Designing a minibinder for 7-cyano-7-deazaguanine synthase

The binder covers a surface of 7-cyano-7-deazaguanine synthase where helices rich in arginine and glutamate lie beside loops bearing hydrophobic side chains. The binder itself has 72 residues and three helices. All structures and changes in binding described here are computed, not measured.

Target sequence: MRRVKTRTKPKPKQKNKTAVCVCSGGVDSTVAATVAAREGYELRLFHASYGQRAERQEKEAVVKIAGYFGVGAKDLKFAEIPFLKELGGSALTDLEREVPVGEEVKLNENGETGGETREAGEAGEAGEAGEAGEAGTKTPSTWVPCRNLVLLATACAYAEVVSADALFVGFNAEEARSYPDNEKEFVVRFNAVLEKAVASFSQPPTVRAPLADLLKSGVVKKGVEVGAPLHLTYSCYLGGKKHCGVCESCLRRRRGFREAGVEDPTEYIF

Starting binder: GEVVLTDEEIESMQKEAREFYRRLRQKGFTDEDIRELNRMVRELIQAANTGDDAKKEELFDRMEELKKKHNQ

The two are predicted to dock like this:
Amino acid sequence: MRRVKTRTKPKPKQKNKTAVCVCSGGVDSTVAATVAAREGYELRLFHASYGQRAERQEKEAVVKIAGYFGVGAKDLKFAEIPFLKELGGSALTDLEREVPVGEEVKLNENGETGGETREAGEAGEAGEAGEAGEAGTKTPSTWVPCRNLVLLATACAYAEVVSADALFVGFNAEEARSYPDNEKEFVVRFNAVLEKAVASFSQPPTVRAPLADLLKSGVVKKGVEVGAPLHLTYSCYLGGKKHCGVCESCLRRRRGFREAGVEDPTEYIF
Amino acid sequence: GEVVLTDEEIESMQKEAREFYRRLRQKGFTDEDIRELNRMVRELIQAANTGDDAKKEELFDRMEELKKKHNQ
Repeated sequence: MRRVKTRTKPKPKQKNKTAVCVCSGGVDSTVAATVAAREGYELRLFHASYGQRAERQEKEAVVKIAGYFGVGAKDLKFAEIPFLKELGGSALTDLEREVPVGEEVKLNENGETGGETREAGEAGEAGEAGEAGEAGTKTPSTWVPCRNLVLLATACAYAEVVSADALFVGFNAEEARSYPDNEKEFVVRFNAVLEKAVASFSQPPTVRAPLADLLKSGVVKKGVEVGAPLHLTYSCYLGGKKHCGVCESCLRRRRGFREAGVEDPTEYIF
Repeated sequence: GEVVLTDEEIESMQKEAREFYRRLRQKGFTDEDIRELNRMVRELIQAANTGDDAKKEELFDRMEELKKKHNQ
């Protein structure tokens, strides 16, 4: 006689299924990977180096996060994409107008007006914290055209090699406001292309963006709900042992935890 | 095409920056301290772009010292 099923059913559709998680070591990708783990996927982690300032710290965070998930070295892929490094550096030299700090810091409240600043030094306070202007600190030397398209294609090549059923990304609604390659529609269209892109003997992975409807604070709340190791994440653009506290990424991180009502586990210099 | 920030994105970044500097001033940071911090951040970005790890560590140590000056 067959045994009666237990009252608590495991998540059977994800049982023995594999997901590649695109992992930058940051909050968003870590929460997305945790969602994949909660759905019963066996995880493979994929990190790409394309010239970002903090890539060493990103890799260190990814190793710690892999440890949290029990992901061994053989299931952790670090890829280098030197051509993107070249393009990012070249492309950004022509985008000085997009330095957000000096020219894009305007104050319309509390009597502060007309505060267009000439340079980061002169814009001092707002400028350097605003290095929060995304171009100045986000990825000014590593921003590349079609970044997510190239990263997804590269990650999907790895996913094909390991026969992954899914590819998880940390795209969220806050980033999608500025970058169409973070939108839900981009993921839908990429999946349609992917059906024709894999070898005839392979099943294409499905790209999943479980955080796509969430703002940063929602991502943090989701992370707590699913048990994501938020304390292991790293997102500082300057690449120190601690988060600097002053770059755009640190300011967005700080705001995300504050608006989520979640105690920020991050050690900041400032 | 051109990258254009929305008015909301610009305002959000400005508010984050204003709040950060307001907190520093509440902790006693002077205008000179803030100029020093800003200069260190610029040098740090340059060191990061060139991969000068020794300079990065020196600058992070100086940032820690500046913070310490106001936390005693």

Each design mutates the reference, the best binder so far, which is initially the starting sequence.

Q: Is E64W likely to be harmful to binding?

A: Yes, likely harmful. E64, in the binder's third helix, lies against the target's I269 and K242 and forms a salt bridge with that lysine. Tryptophan finds no lasting partner, and the binder shifts, separating its L66 from target F270 and its E16 from target L251. The lost charge pair probably contributes.

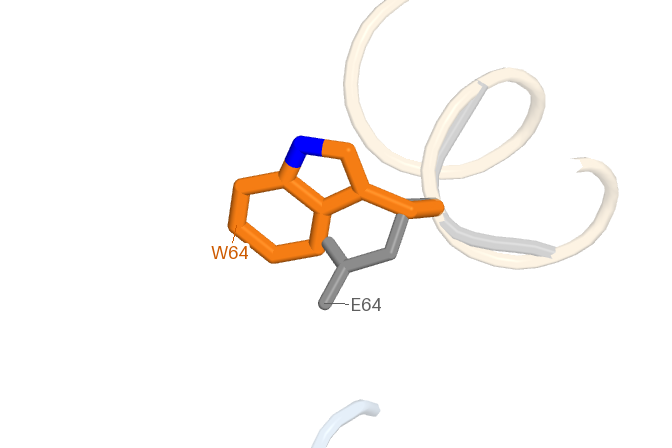
E64W is shown with no target residue near enough to draw; in the close-ups, old side chains are gray, new ones orange and target residues blue. Dashes in these pictures mark polar contacts in a single prediction; the text counts only contacts that most of the models share.

Q: Does Q14R strengthen or weaken the complex with the target?

A: It is predicted to strengthen it greatly. In the first helix, Q14 rests against the target's V105 and L107, whereas arginine only grazes target E103. The binder resettles, bringing its R23 against target R254. A positive charge may suit this acidic stretch, but the contacts do not explain so large a gain. This design becomes the reference.

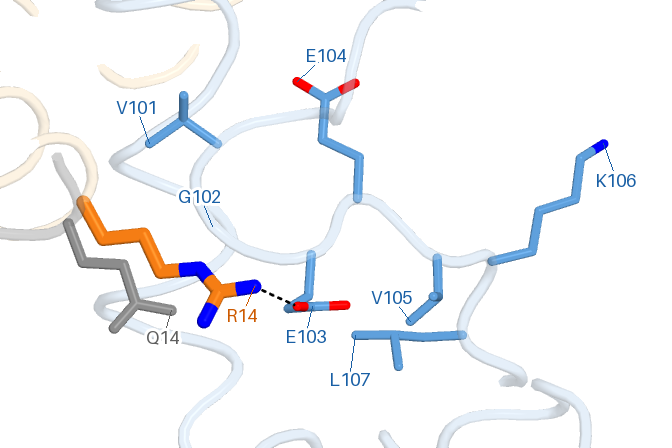
Q14R is shown with target residues V101 through L107.

Q: Does the V3E+S12F+L44A variant weaken or strengthen the binder's association with the target?

A: It weakens it sharply in the prediction. Glutamate at 3, near the binder's N-terminus, pairs with target R147 but also approaches the like-charged E175. In the first helix, phenylalanine replaces S12's hydrogen bond to target R255 with simple contact. In the second, alanine still meets target L238, with less hydrophobic surface than leucine offers. The blame cannot be assigned to one mutation.

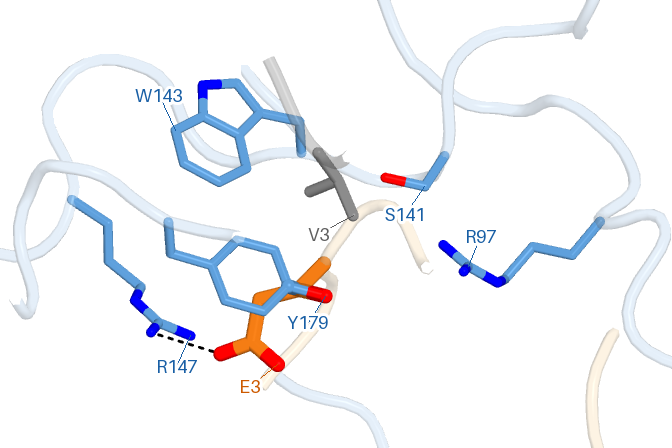
V3E is shown with target residues including W143, R147 and Y179.

Q: Any binding penalty from V4G?

A: None is predicted, and no bonus either. V4, in the binder's opening loop, only brushes target R177. Glycine makes a backbone-to-backbone hydrogen bond with target S178, while binder V3 meets target P180 and binder E9 pairs with target R252. Glycine's added flexibility may offset these gains. The reference stays.

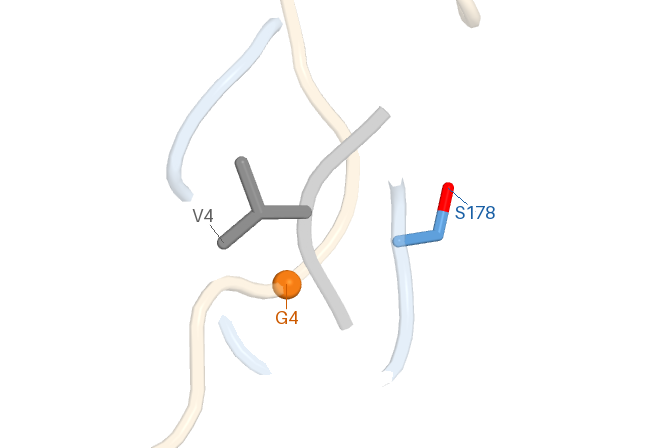
V4G is shown with target S178.

Q: Is R14L+L37G+I45Q likely to be harmful to binding?

A: Yes, likely very harmful. In the reference, R14 skims target E103, while in the second helix L37 lies against target F270 and I45 lightly touches target R53 and L238. The variant cannot be placed reliably, so its contacts are unknown. Glycine removes a hydrophobic side chain and tends to destabilize helices, making L37G a suspect, though this design does not isolate it.

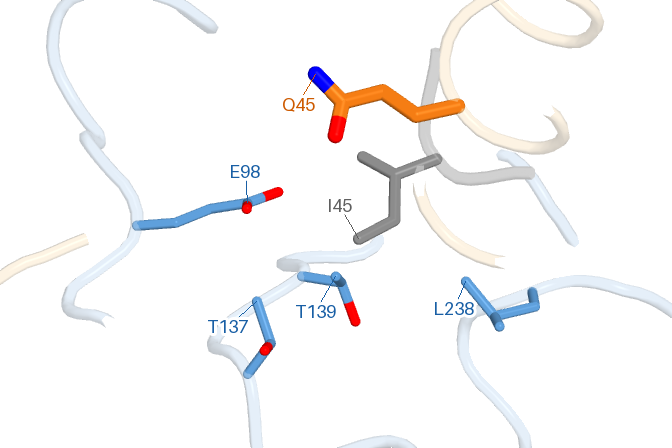
I45Q is overlaid on the reference pose, with target E98, T137, T139 and L238.

Q: Does F29M strengthen or weaken the complex?

A: It is expected to weaken it. F29, in the loop after the first helix, sits against target F270. Methionine keeps that contact, but the binder moves, losing the hydrogen bond from its S12 to target R255 and the contact of its R23 with target R254. A flexible chain may seat against F270 less well than an aromatic ring.

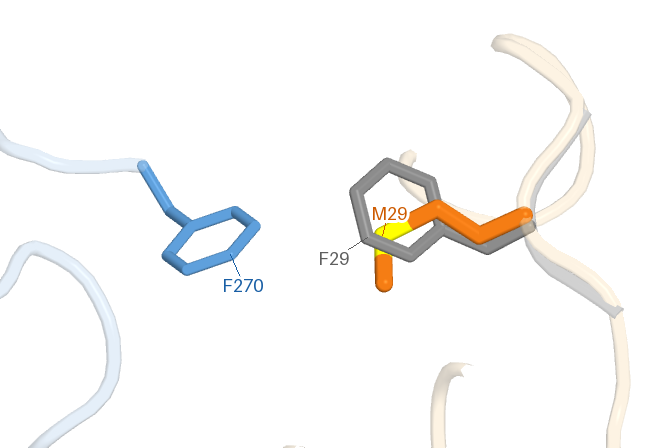
F29M is shown with target F270.

Q: Does the R14Y+E16R+A48S variant weaken or strengthen the association?

A: It does neither, by prediction. Tyrosine at 14 has no stable partner. Arginine at 16, in the first helix, trades a salt bridge with target R258 for one with E248 and keeps touching L251, but lies close to the positive R252 and R255. Serine at 48, in the second helix, meets target R53 as alanine does. Gains and losses may cancel, and the reference is unchanged.

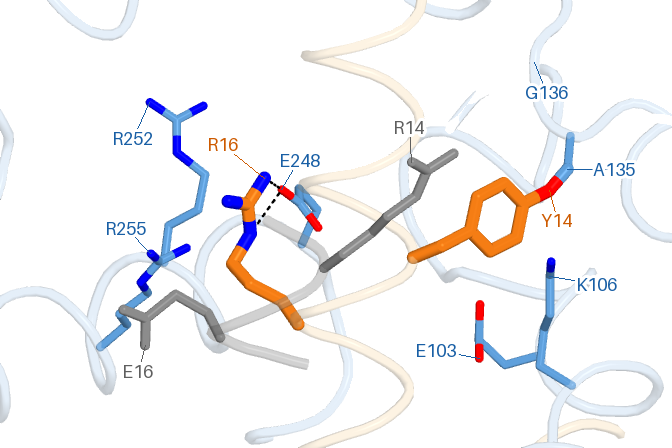
E16R and R14Y are shown with target residues including E103, E248, R252 and R255.

Q: Any binding penalty from E43Q+Q46R+N49D?

A: None; the prediction is a bonus. All three lie in the second helix, and positions 43 and 46 make no lasting target contact before or after. At 49, asparagine's hydrogen bond to target R53 becomes a salt bridge from aspartate. That charge pairing is the most plausible source of the gain, although N49D is not tested alone. This design becomes the reference, retaining Q14R.

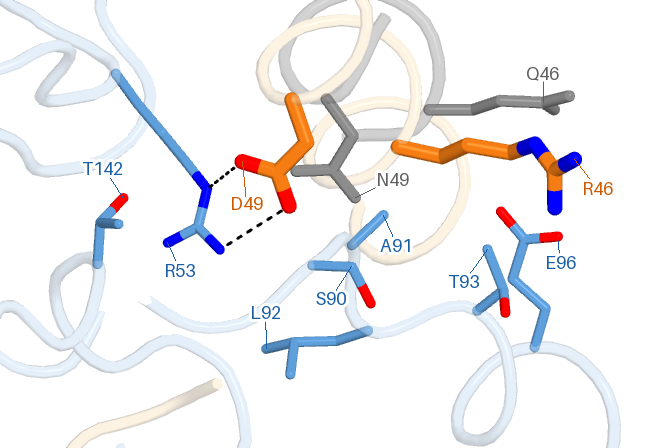
N49D and Q46R are shown with target residues including R53, L92 and E96.

Q: Is R22A+F60L+K67S likely to be harmful to binding?

A: Yes, likely harmful. Alanine at 22, in the first helix, loses a faint contact with target E109. In the third helix, F60 spans target L238, G239, G240 and I269, but leucine reaches only G240. Serine at 67 keeps lysine's contact with target F270 and hydrogen-bonds to the I269 backbone. The reduced coverage at 60 may outweigh that bond, though the effects are not separated.

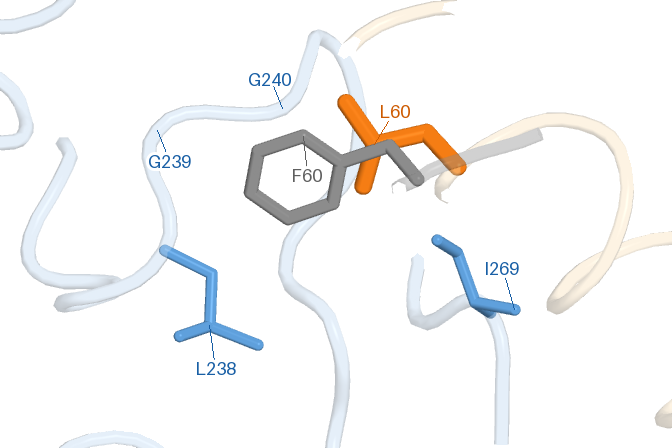
F60L is shown with target L238, G239, G240 and I269.

Q: Does A48V strengthen or weaken the complex?

A: It weakens it in the model. A48 sits against target R53; valine does too, and also reaches target L238. However, the binder shifts and its E64 leaves target I269. A branched side chain, also less suited to a helix, may fit this spot poorly despite the added contact.

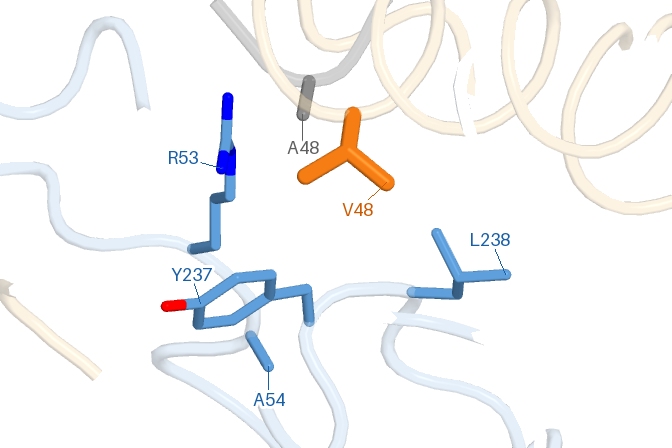
A48V is shown with target R53, A54, Y237 and L238.

Q: Does the F20W+Y21W+D49L variant weaken or strengthen the association?

A: It is predicted to weaken it greatly. In the first helix, F20 nestles among target V246, L251 and F270; tryptophan keeps only F270 and adds R254. Tryptophan at 21 exchanges tyrosine's contact with target E103 for V101 and V246. Leucine at 49 touches target R53, L92 and L95 but cannot form the salt bridge. Both the larger rings and the lost charge could contribute.

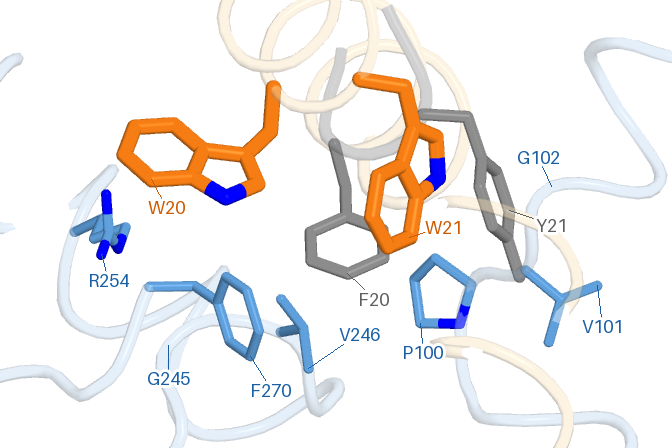
Y21W and F20W are shown with target residues including V101, V246, R254 and F270.

Q: Any binding penalty from N38F?

A: Yes, a predicted penalty. N38, in the second helix, has no consistent target partner. Phenylalanine reaches target V99 and V101, and in the altered pose binder E9 hydrogen-bonds to target S178. These contacts look favorable and leave the loss unexplained.

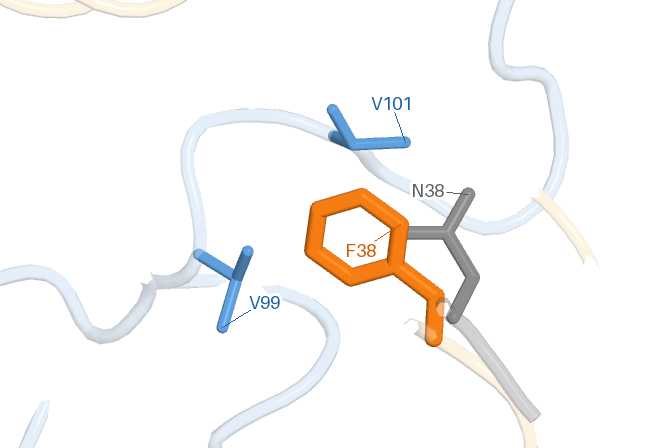
N38F is shown with target V99 and V101.

Q: Is F29L likely to be harmful to binding?

A: Yes, likely very harmful. Where phenylalanine lies firmly against target F270, leucine hardly reaches it. Binder L24 moves onto F270, and binder R23 comes near the like-charged target R258. Together with F29M, this suggests that the loop position needs the reach and flat face of a ring as well as hydrophobicity.

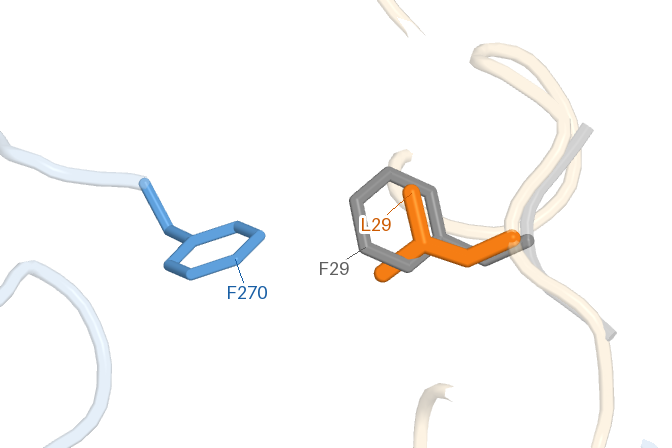
F29L is shown with target F270.

Q: Does R22Q+R42M+D49M strengthen or weaken the complex?

A: It is computed to weaken it severely. Glutamine at 22 loses the light touch on target E109. Methionine at 42, in the second helix, swaps a marginal contact with target E96 for one with L107. Methionine at 49 gives up the salt bridge to target R53 and finds no replacement. All three remove a charge that faces an opposite one, so any could contribute.

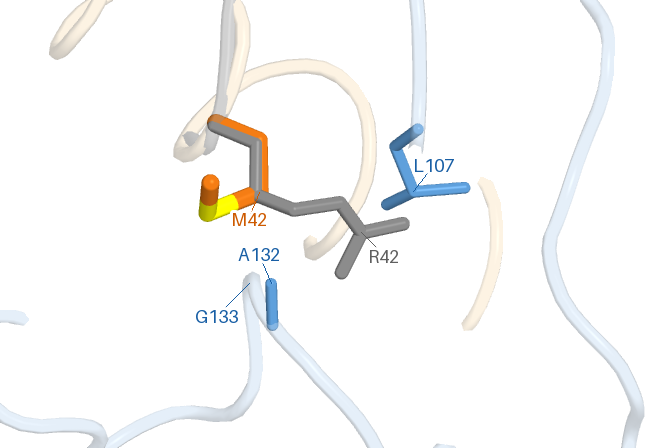
R42M is shown with target L107, A132 and G133.

Q: Does the L37A variant weaken or strengthen the association?

A: It weakens it drastically in the prediction. L37 presses against target F270, and with alanine no trustworthy arrangement of the complex emerges, as in the design containing L37G. Alanine favors helices, so the likely cause is lost hydrophobic bulk, whether against F270 or within the binder's own core.

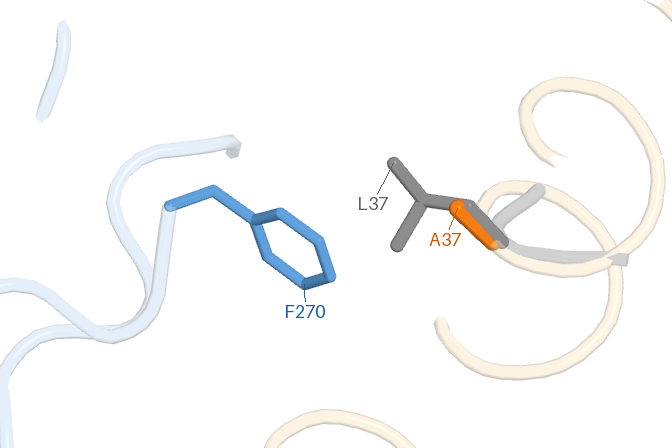
L37A is overlaid on the reference pose, with target F270.

Q: Any binding penalty from A17V+Q43V+R46E?

A: Yes, a penalty is expected. A17, in the first helix, just reaches target L251; valine brushes both L251 and E104. Positions 43 and 46 still lack lasting contacts, and binder M13 parts from target E248. The contacts explain little, though two helix-disfavoring valines or the charge reversal might matter.

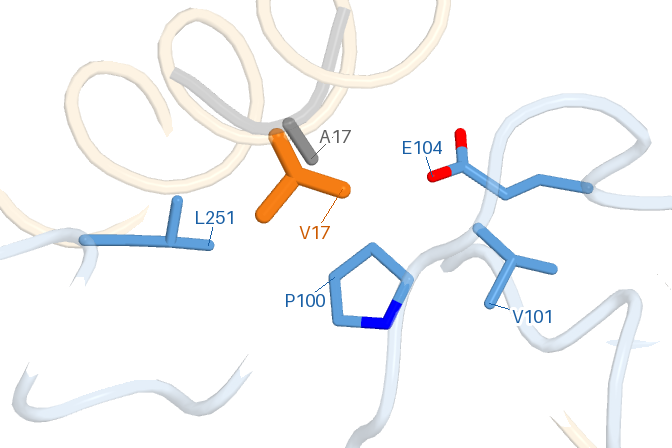
A17V is shown with target P100, V101, E104 and L251.

Q: Is R22L likely to be harmful to binding?

A: Yes, likely harmful. Leucine loses arginine's slight contact with target E109, and the first helix rearranges. Binder S12 loses its hydrogen bond to target R255, M13 leaves target L251, and E16 switches its salt bridge from target R258 to R255 while nearing the like-charged E174. Arginine's attraction to the acidic loop may help position this helix.

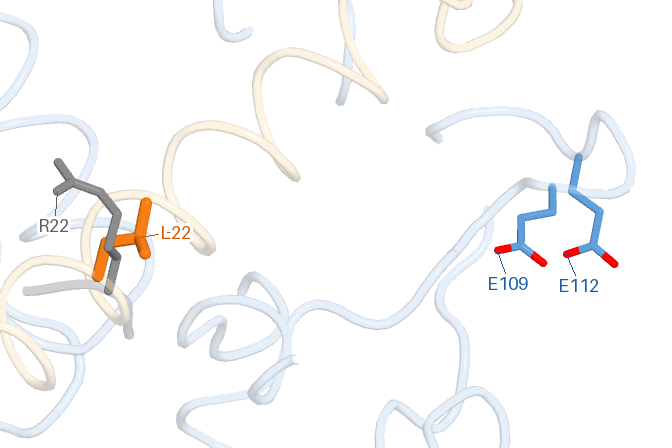
R22L is shown with target E109 and E112.

The best design overall is Q14R+E43Q+Q46R+N49D, predicted to bind far better than the starting binder and with a confidently modelled interface.

Final binder: GEVVLTDEEIESMRKEAREFYRRLRQKGFTDEDIRELNRMVRQLIRAADTGDDAKKEELFDRMEELKKKHNQ

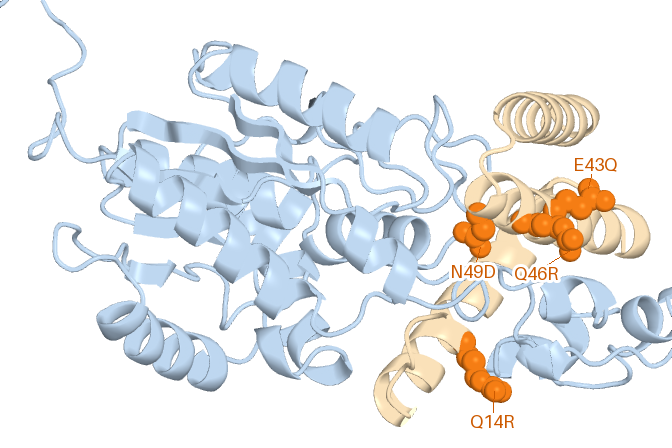
The final complex shows the target in pale blue, the binder in pale orange and the side chains that differ from the start as orange spheres.

The predictions favor a hydrophobic cradle around the target's F270, built from binder F20, F29, L37, M63, L66 and the long side chain of K67. Single mutations most clearly support an aromatic ring at 29 and a full-sized leucine at 37. Nearby, binder F60 and L44 cover the target's L238 loop, and F20 also reaches target V246 and L251, though these positions are changed only in combinations.

Around that center, the predictions favor complementary charges: an acid at binder position 64 for target K242, probably another at 49 for target R53, and arginines at 14 and 22 toward the target's acidic residues. The preferences at 14 and 16 appear looser, since one combination replaces both without a predicted loss. Position 48 seems best kept small.

The changes to avoid, by these predictions, are trimming the side chains around target F270, replacing the acids at binder positions 49 and 64 with hydrophobic residues, and adding bulk at 38 or 48 merely to gain contacts.